# An antibody Fv against xanthine-guanine phosphoribosyltransferase

Our target was xanthine-guanine phosphoribosyltransferase from Agrobacterium fabrum, an enzyme of purine salvage.

Target sequence: MSLPDKAFPVSWDQFHRDARALAWRLAGLDKEFRAIVCITRGGLVPAAIISRELNIRMIDTVCIATRHDYVNQGDTVLLKGVAPELTTDAGEGVLVVDDLTDTGKTALEVREMLPRAHFACVYAKPKGVPTIDTFVTEVSQDTWIYFPWDMGFTYQEPIAKGSRG

The site centred on a helical stretch carrying L108, E109, R111, E112 and M113, followed by a loop with P115, R116 and A117. Around it lay target residues such as L78, T131 and D133, so acids, bases and nonpolar patches sat close together.

We began with this antibody Fv: VH: EVQLQQSGPELVKPGASVKMSCKASGYNFTDSAFNWVKQSHGKSLEWIGRIDARDGETFYNQKFKGKATLTVDKSSRTAHMELRSLTSADSALYFCVRHPYYKITVLRYWGQGTTVTVSS VL: DILLTQSPAILSVSPGERVSFSCRASQSIKIVLHWYQQRTNGSPRLVIKYAAFLESGIPSRFSGSGSGTDFTLSINSVESEDIADYYCQQSYTYPPTFGGGTKLEIK

Co-folded model of the target and the binder:
Amino acid sequence: MSLPDKAFPVSWDQFHRDARALAWRLAGLDKEFRAIVCITRGGLVPAAIISRELNIRMIDTVCIATRHDYVNQGDTVLLKGVAPELTTDAGEGVLVVDDLTDTGKTALEVREMLPRAHFACVYAKPKGVPTIDTFVTEVSQDTWIYFPWDMGFTYQEPIAKGSRG
Amino acid sequence: EVQLQQSGPELVKPGASVKMSCKASGYNFTDSAFNWVKQSHGKSLEWIGRIDARDGETFYNQKFKGKATLTVDKSSRTAHMELRSLTSADSALYFCVRHPYYKITVLRYWGQGTTVTVSS
Amino acid sequence: DILLTQSPAILSVSPGERVSFSCRASQSIKIVLHWYQQRTNGSPRLVIKYAAFLESGIPSRFSGSGSGTDFTLSINSVESEDIADYYCQQSYTYPPTFGGGTKLEIK
């Protein structure tokens, strides 16, 4: 698979530095965070780094999928929500973490559960920027980001392919 | 398709109570939350409260505590609102509004409204 | 409660003109502001969610902008079917509240 016209490949070292830059920006806010909510799967790696850097021990996940039936095609389905205590005060004090915001659709779905939470991504595209509160690097909307967990010499398919899509 | 059918208009006397219904169709009733919204003579809309159909948990606007009572009936897939101690100030159009129980910010699917007229 | 102030109360425009609706919040609500259209004798219909995101099935002539306290809904070329009352609504702070509405008329 060839890279698209605008590619942004990210090594593990660079991703680690960028995630620490995000943590630094979050530490500079006049805010105390009681927990991280990681948007799976992309948020798992940056959340681990930010948790360590900001000394936030409470980490939860939120898992959202696209619904596929002929009546509601394109809707989202909540596969796993957040712990009820994190919804207190509509998510005030919660830090929501993802690797990238592209269109902002996923961020908005989570904000429907946690409207007062602070949303952070390592990378952002213009359409997604309005949906989040903090990010490190903005790239153009048509840039393809190759994350280190997806790379070898080229894009690597997941071992468990086929019906998982 | 998500549809909400609200009960018909009510003409009631001051001091009485009225109970209106909002019947849901189109998908799983227990995955829903139902909000109620008051609209007086084309004036701004006022949120009354919400009930989660899954467990019956309620959240009320403080302004409507003691005035409104929200319930759900899972077997008939119907949400209800009862207004008590009616006065002329309660004459309004009342909407029920459905959304998935976990999506608490957007009032997405609106019923047609139930008109309540309180006359002496 | 968060007060939402809509202005003007009435907008009168000719078909094909651009129109903008204003909503100001009494304190920051980030982007948690939604816009609804209500035609005469109809129910409110979601048009824009989260300040700027178009609801599925809404014509692309509708757009929204703003964050914090100042929000704008725009129609870039008004059509006769757009005659309606328009309301903003916040759900950042409990309880959810609505603006007083702006009526759109066609000259």

Residues are numbered sequentially along each chain, without an antibody numbering scheme. All structures here were modelled, and every verdict on binding was a prediction from those models, with nothing measured. Each design made one substitution in the reference, meaning the best design up to that point.

## CDR-H3 and CDR-L1

When we introduced heavy-chain Y102->E, what we saw was far looser predicted binding. The tyrosine, in CDR-H3, had rested against target L78 and M113, and with glutamate the model could no longer place the antibody reliably. A charged carboxylate was probably a poor replacement for a ring between nonpolar side chains.

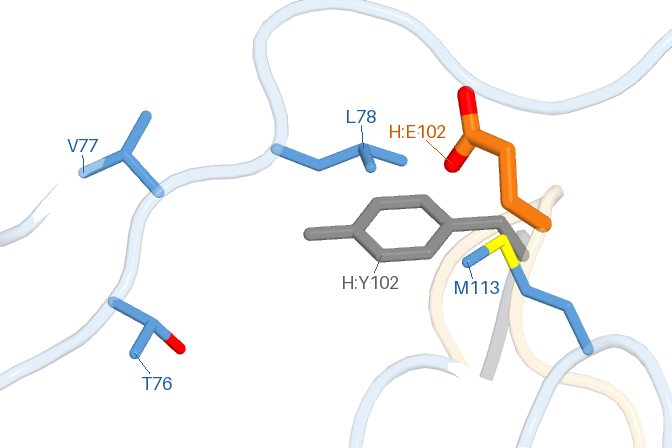
Heavy-chain Y102->E near target L78 and M113, with the old side chain gray, the new one orange and target residues blue. These views use one predicted model apiece and draw its polar contacts as dashes; a bond that most other predictions lack is treated as absent in the text.

The heavy-chain V106->G variant showed much poorer predicted binding. This CDR-H3 valine had only grazed target E112, yet glycine left no dependable model of the complex. So faint a contact hardly explained the loss. Glycine frees the backbone, and the valine may have helped hold the loop in shape.

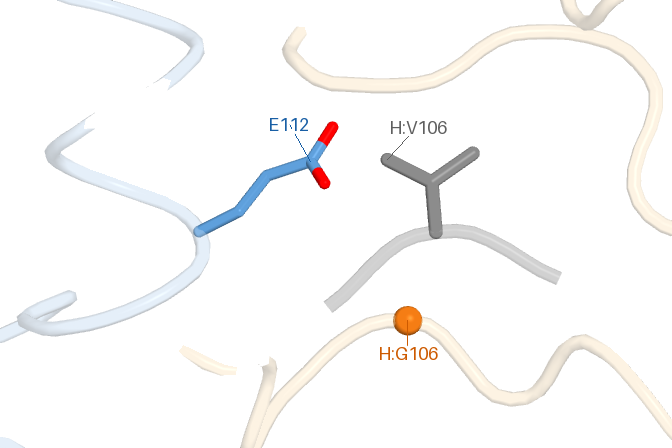
Heavy-chain V106->G beside target E112.

Given light-chain I31->Q, the variant was expected to fall far short of the reference. The isoleucine, in CDR-L1, had leaned on target R111, whereas the glutamine design found no convincing placement. Remember that arginine has a hydrocarbon stem beneath its charge, which may have suited a nonpolar neighbour better than an amide.

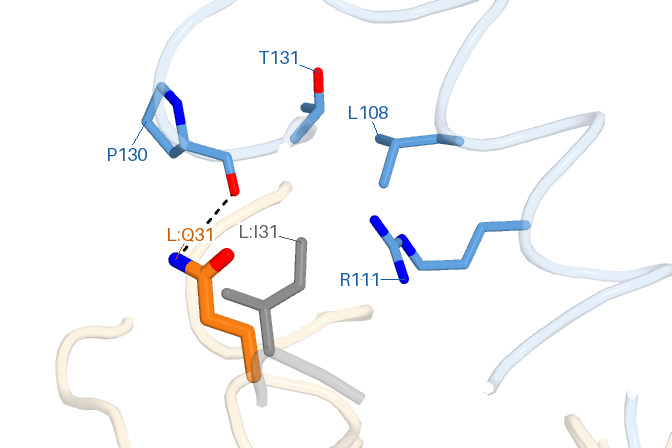
Light-chain I31->Q with target L108, R111, P130 and T131.

Introducing heavy-chain K103->A sharply lowered predicted binding. Here in CDR-H3, the lysine had formed a salt bridge with target E109 and lain against E112. Alanine offered neither the charge nor the reach, and the modelled arrangement became uncertain.

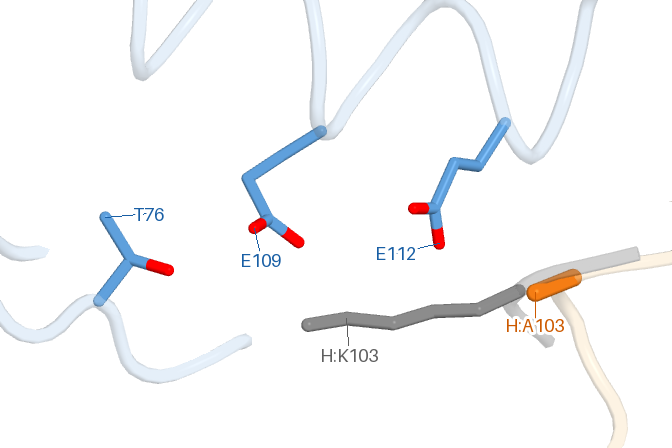
Heavy-chain K103->A near target E109 and E112.

For heavy-chain K103->L, the prediction was again greatly weakened binding. Leucine supplied more hydrocarbon than alanine but could not pair with target E109, and it too gave no trustworthy complex. Together, these designs suggested that the position needed lysine's positive charge, and perhaps its length, beside the target's acids.

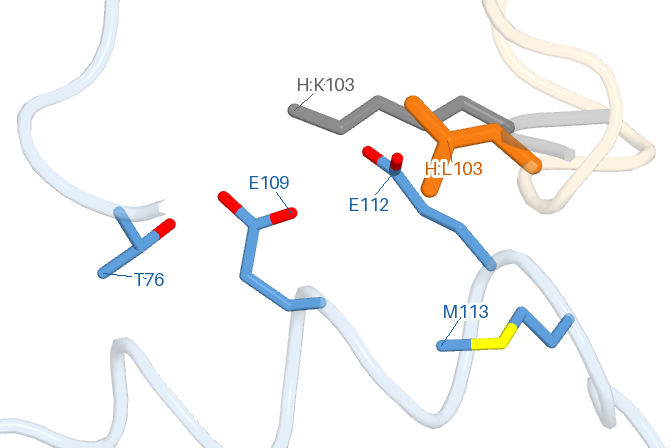
Heavy-chain K103->L among target T76, E109, E112 and M113.

Now consider heavy-chain R108->H, where predicted binding went up. This CDR-H3 arginine had made a salt bridge with target E112, while the histidine kept no consistent contact with the target in this model. The contacts alone did not explain the gain. Perhaps the shorter, mostly neutral side chain let its neighbours settle better around that glutamate. We carried H108 forward in the new reference.

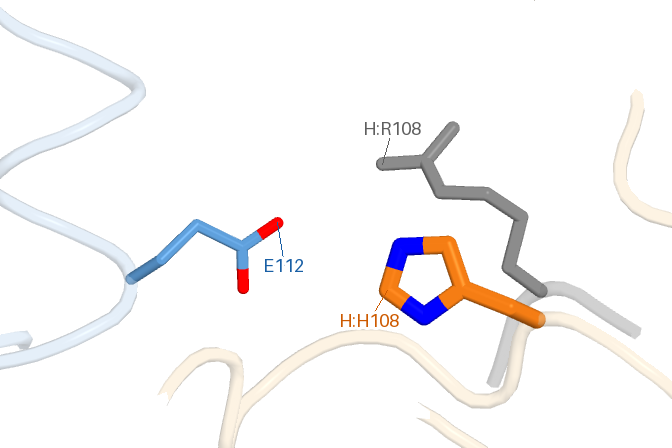
Heavy-chain R108->H near target E112.

## CDR-L3 and heavy-chain position 106

When we introduced light-chain T93->D, the model predicted far looser binding. The CDR-L3 threonine had hydrogen-bonded to target R116, and aspartate turned that into a salt bridge. But next door, light-chain Y92 lost its contact with target P115. The new charge pair may have come at the expense of that fit, and an exposed salt bridge often earns little in competition with water.

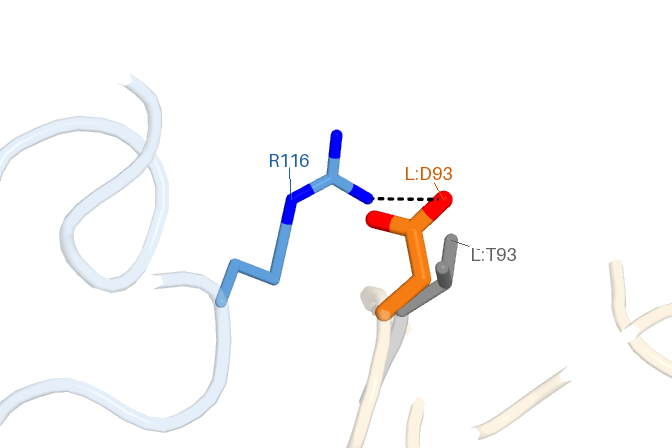
Light-chain T93->D beside target R116.

The heavy-chain V106->G variant, this time built with H108 present, showed poorer predicted binding than the reference. The valine's light brush with target E112 disappeared, although heavy-chain I104 picked up a contact with target M113. The penalty was milder than before, and still consistent with valine supporting the loop.

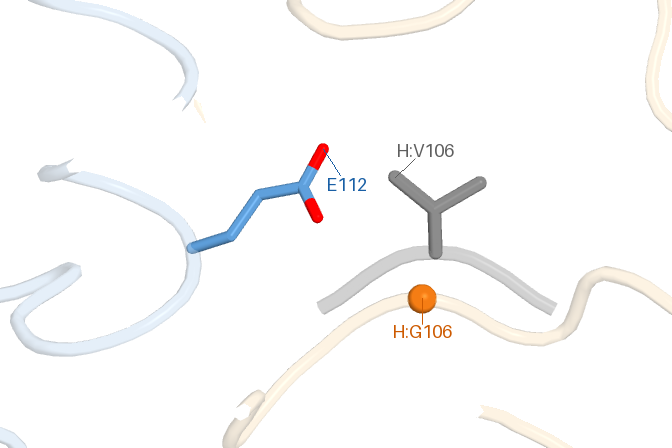
Heavy-chain V106->G, in the H108 background, near target E112.

Given heavy-chain V106->N, the variant was expected to bind far less well than the reference. Asparagine skimmed target E112 much as valine had, and heavy-chain K103 even gained a salt bridge to that glutamate. Nothing in those contacts accounted for the drop. Glycine and asparagine both lack valine's nonpolar branching close to the backbone, so that shape may have been what mattered.

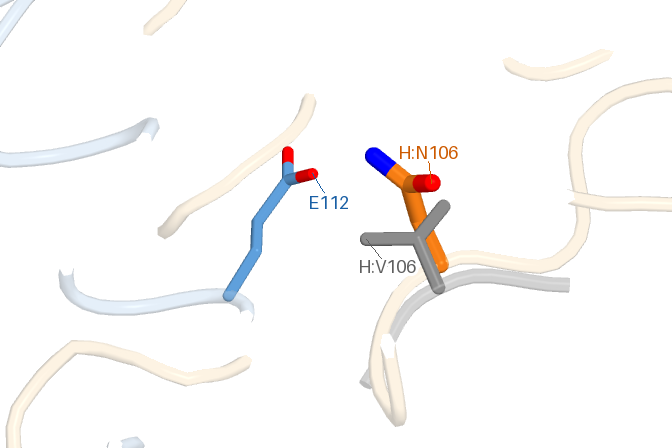
Heavy-chain V106->N beside target E112.

Introducing light-chain Y92->V lowered predicted binding severely. This CDR-L3 tyrosine had covered target P115 and R116, and with valine the model settled on no credible arrangement. Aromatic rings lie well against both proline and arginine, and valine was probably too small to span them.

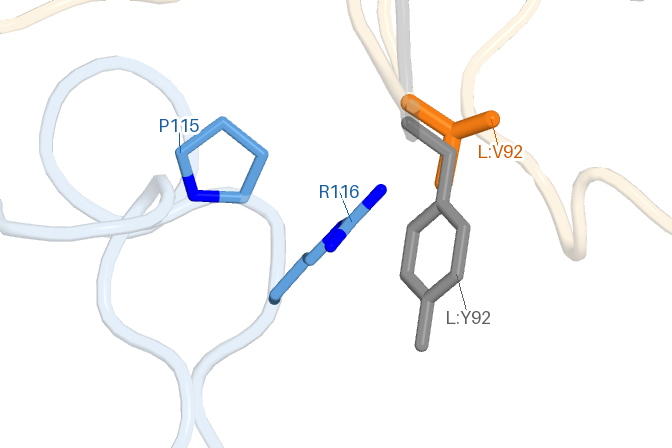
Light-chain Y92->V with target P115 and R116.

## CDR-L2 against the helix

For light-chain Y50->T, the computed verdict was much weaker binding. The CDR-L2 tyrosine had stretched across target L108, R111 and E112, with a hydrogen bond to the last of these. Threonine reached only L108. Heavy-chain K103 and light-chain K49 both gained salt bridges to target E112, but these apparently could not replace the ring. Notice that this substitution removed a broad surface and a hydrogen bond together, so it could not tell us which mattered more.

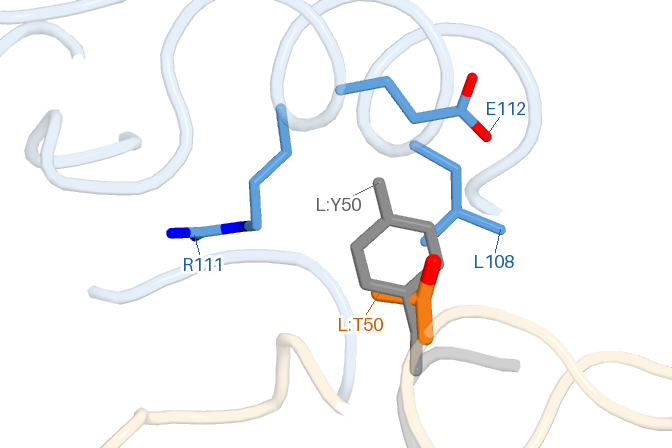
Light-chain Y50->T facing target L108, R111 and E112.

Next came light-chain F53->L, and predicted binding went down steeply. The phenylalanine, also in CDR-L2, had touched both target L108 and T131. Leucine held on to L108 but no longer met T131. Being hydrophobic did not seem to be enough here, and the ring's extra reach was the likely difference.

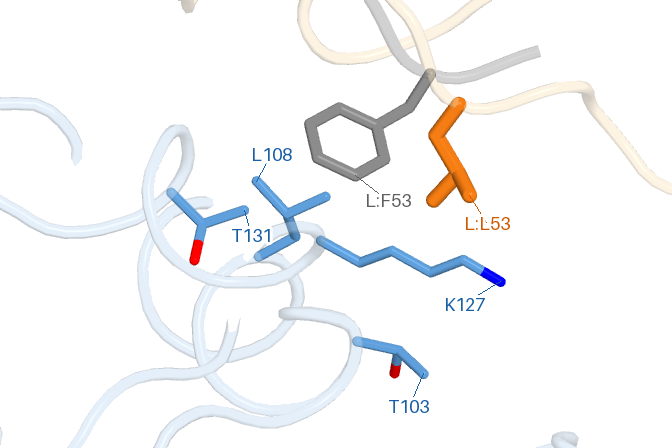
Light-chain F53->L among target T103, L108, K127 and T131.

## Along CDR-H3

When we introduced heavy-chain T105->N, what we saw was far looser binding in the prediction. In this reference, the threonine had hydrogen-bonded to target E112 while nestling against both E112 and P115. Asparagine can also donate hydrogen bonds, yet it gave no reliable placement. Its longer, flatter side chain probably did not fit the same space.

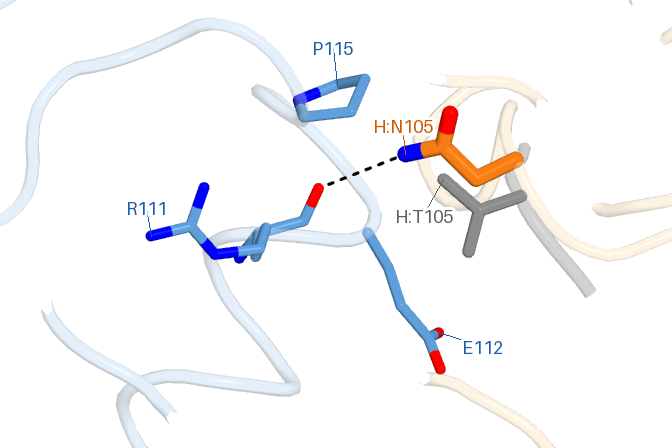
Heavy-chain T105->N near target R111, E112 and P115.

The heavy-chain T105->S variant showed much poorer predicted binding as well. Serine still touched target E112, but both the hydrogen bond and the P115 contact were gone, although only a methyl group had been removed. That methyl may have done double duty, meeting the proline and holding the hydroxyl toward the glutamate. Neither replacement offered threonine's combination.

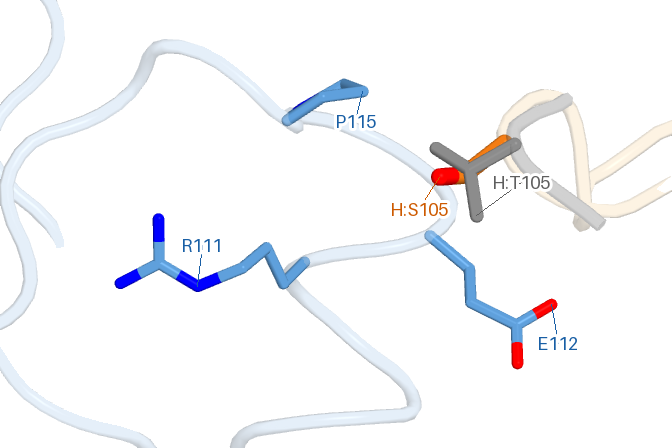
Heavy-chain T105->S near target R111, E112 and P115.

Given heavy-chain H99->N, the variant was expected to surpass the reference in binding. Neither histidine nor asparagine made lasting contact with the target from this position at the start of CDR-H3. Further along the loop, however, heavy-chain V106 now pressed against target E112. The benefit was presumably indirect, through the way the loop sat. We kept N99 alongside H108 as the new reference.

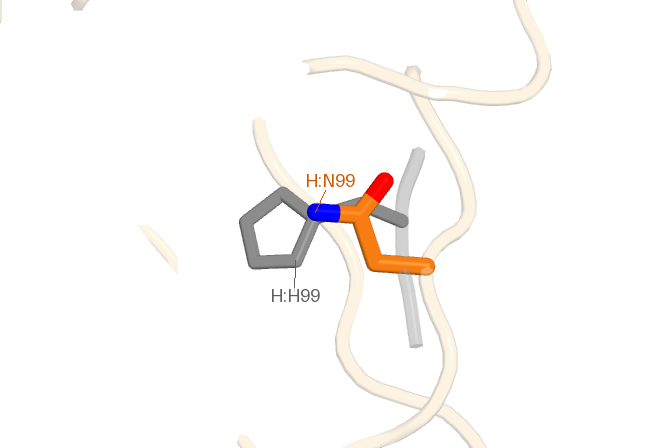
Heavy-chain H99->N, with no target residue near enough to be drawn.

## Light-chain position 50

Introducing light-chain Y50->F raised predicted binding. Phenylalanine preserved the ring's contacts with target L108, R111 and E112, while giving up tyrosine's hydrogen bond to the E112 backbone. Light-chain I31 also regained a contact with target R111 that had lapsed since the starting design. Set beside the threonine result, this suggested that the ring was the valuable part, and that it may have seated better without the hydroxyl. F50 joined the reference.

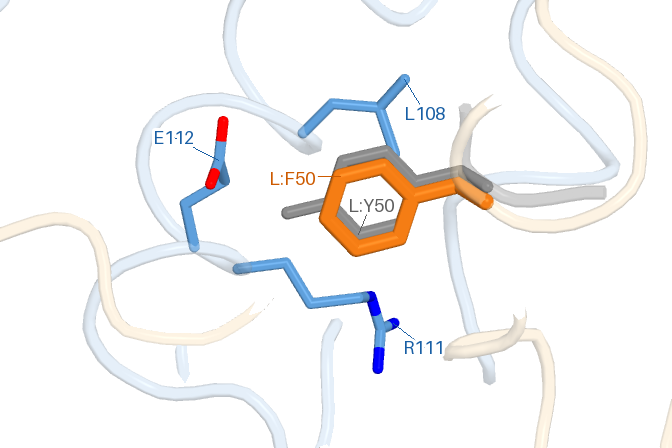
Light-chain Y50->F against target L108, R111 and E112.

For light-chain F50->N, the prediction was greatly weakened binding. Like threonine, asparagine kept L108 but lost target R111 and E112. Heavy-chain T105 also lost its hydrogen bond to target E112, as did the backbone of heavy-chain V106. In exchange, heavy-chain I104 touched target A90 and light-chain K49 formed a salt bridge with target E112, without rescuing the design. The ring therefore seemed both to cover the helix and to support the neighbouring CDR-H3 contacts.

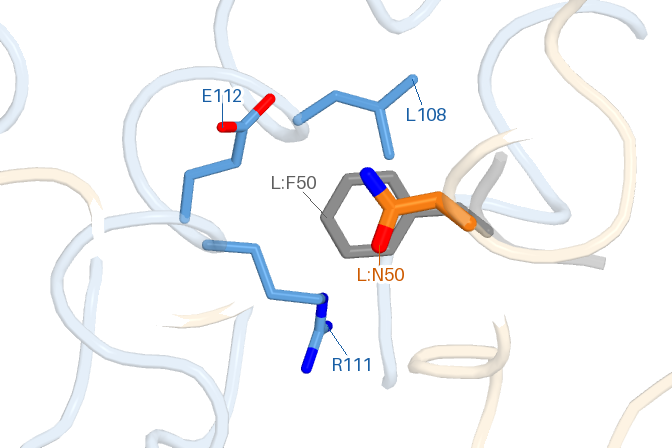
Light-chain F50->N facing target L108, R111 and E112.

## The whole complex

The best design overall combined heavy-chain R108->H, heavy-chain H99->N and light-chain Y50->F. It was predicted to bind far better than the starting Fv, with a confidently modelled interface.

Final sequence: VH: EVQLQQSGPELVKPGASVKMSCKASGYNFTDSAFNWVKQSHGKSLEWIGRIDARDGETFYNQKFKGKATLTVDKSSRTAHMELRSLTSADSALYFCVRNPYYKITVLHYWGQGTTVTVSS VL: DILLTQSPAILSVSPGERVSFSCRASQSIKIVLHWYQQRTNGSPRLVIKFAAFLESGIPSRFSGSGSGTDFTLSINSVESEDIADYYCQQSYTYPPTFGGGTKLEIK

In this model, CDR-H3 gathered around target E112. Heavy-chain I104 and V106 hydrogen-bonded to it through their backbones, and T105 made a hydrogen bond too. So did H108, which had shown no such contact when first introduced.

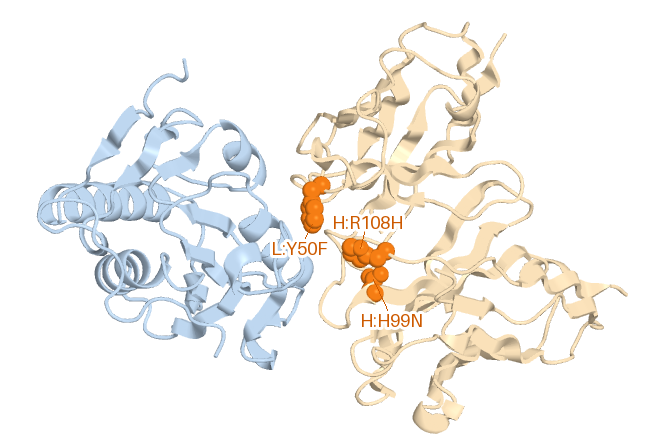
The final complex, with the target pale blue, the binder pale orange and the side chains that differ from the start as orange spheres.

## What this target wants

So what did the predictions favor? On the heavy chain, they favored tyrosine at 102 against target L78 and M113, lysine at 103 opposite E109, and threonine at 105 between E112 and P115. Valine at 106 and asparagine at 99 seemed to help through loop shape, and histidine was preferred to arginine at 108.

On the light chain, they favored aromatic rings: phenylalanine at 50 across target L108, R111 and E112, phenylalanine at 53 reaching from L108 to T131, and tyrosine at 92 over P115 and R116. Isoleucine at 31 suited target R111, and neutral threonine at 93 suited R116. Light-chain K30 also paired with target D133, though it was never varied.

The changes to avoid, by these predictions, were shrinking the rings, replacing nonpolar contacts with polar ones, removing the charge at heavy-chain 103, and giving up the branched side chains at heavy-chain 105 and 106. Extra salt bridges were no guide to success, since every design that gained one was predicted to bind worse. The models favored close, well-shaped coverage of the helix and its adjoining loop, with hydrogen bonds gathered around target E112.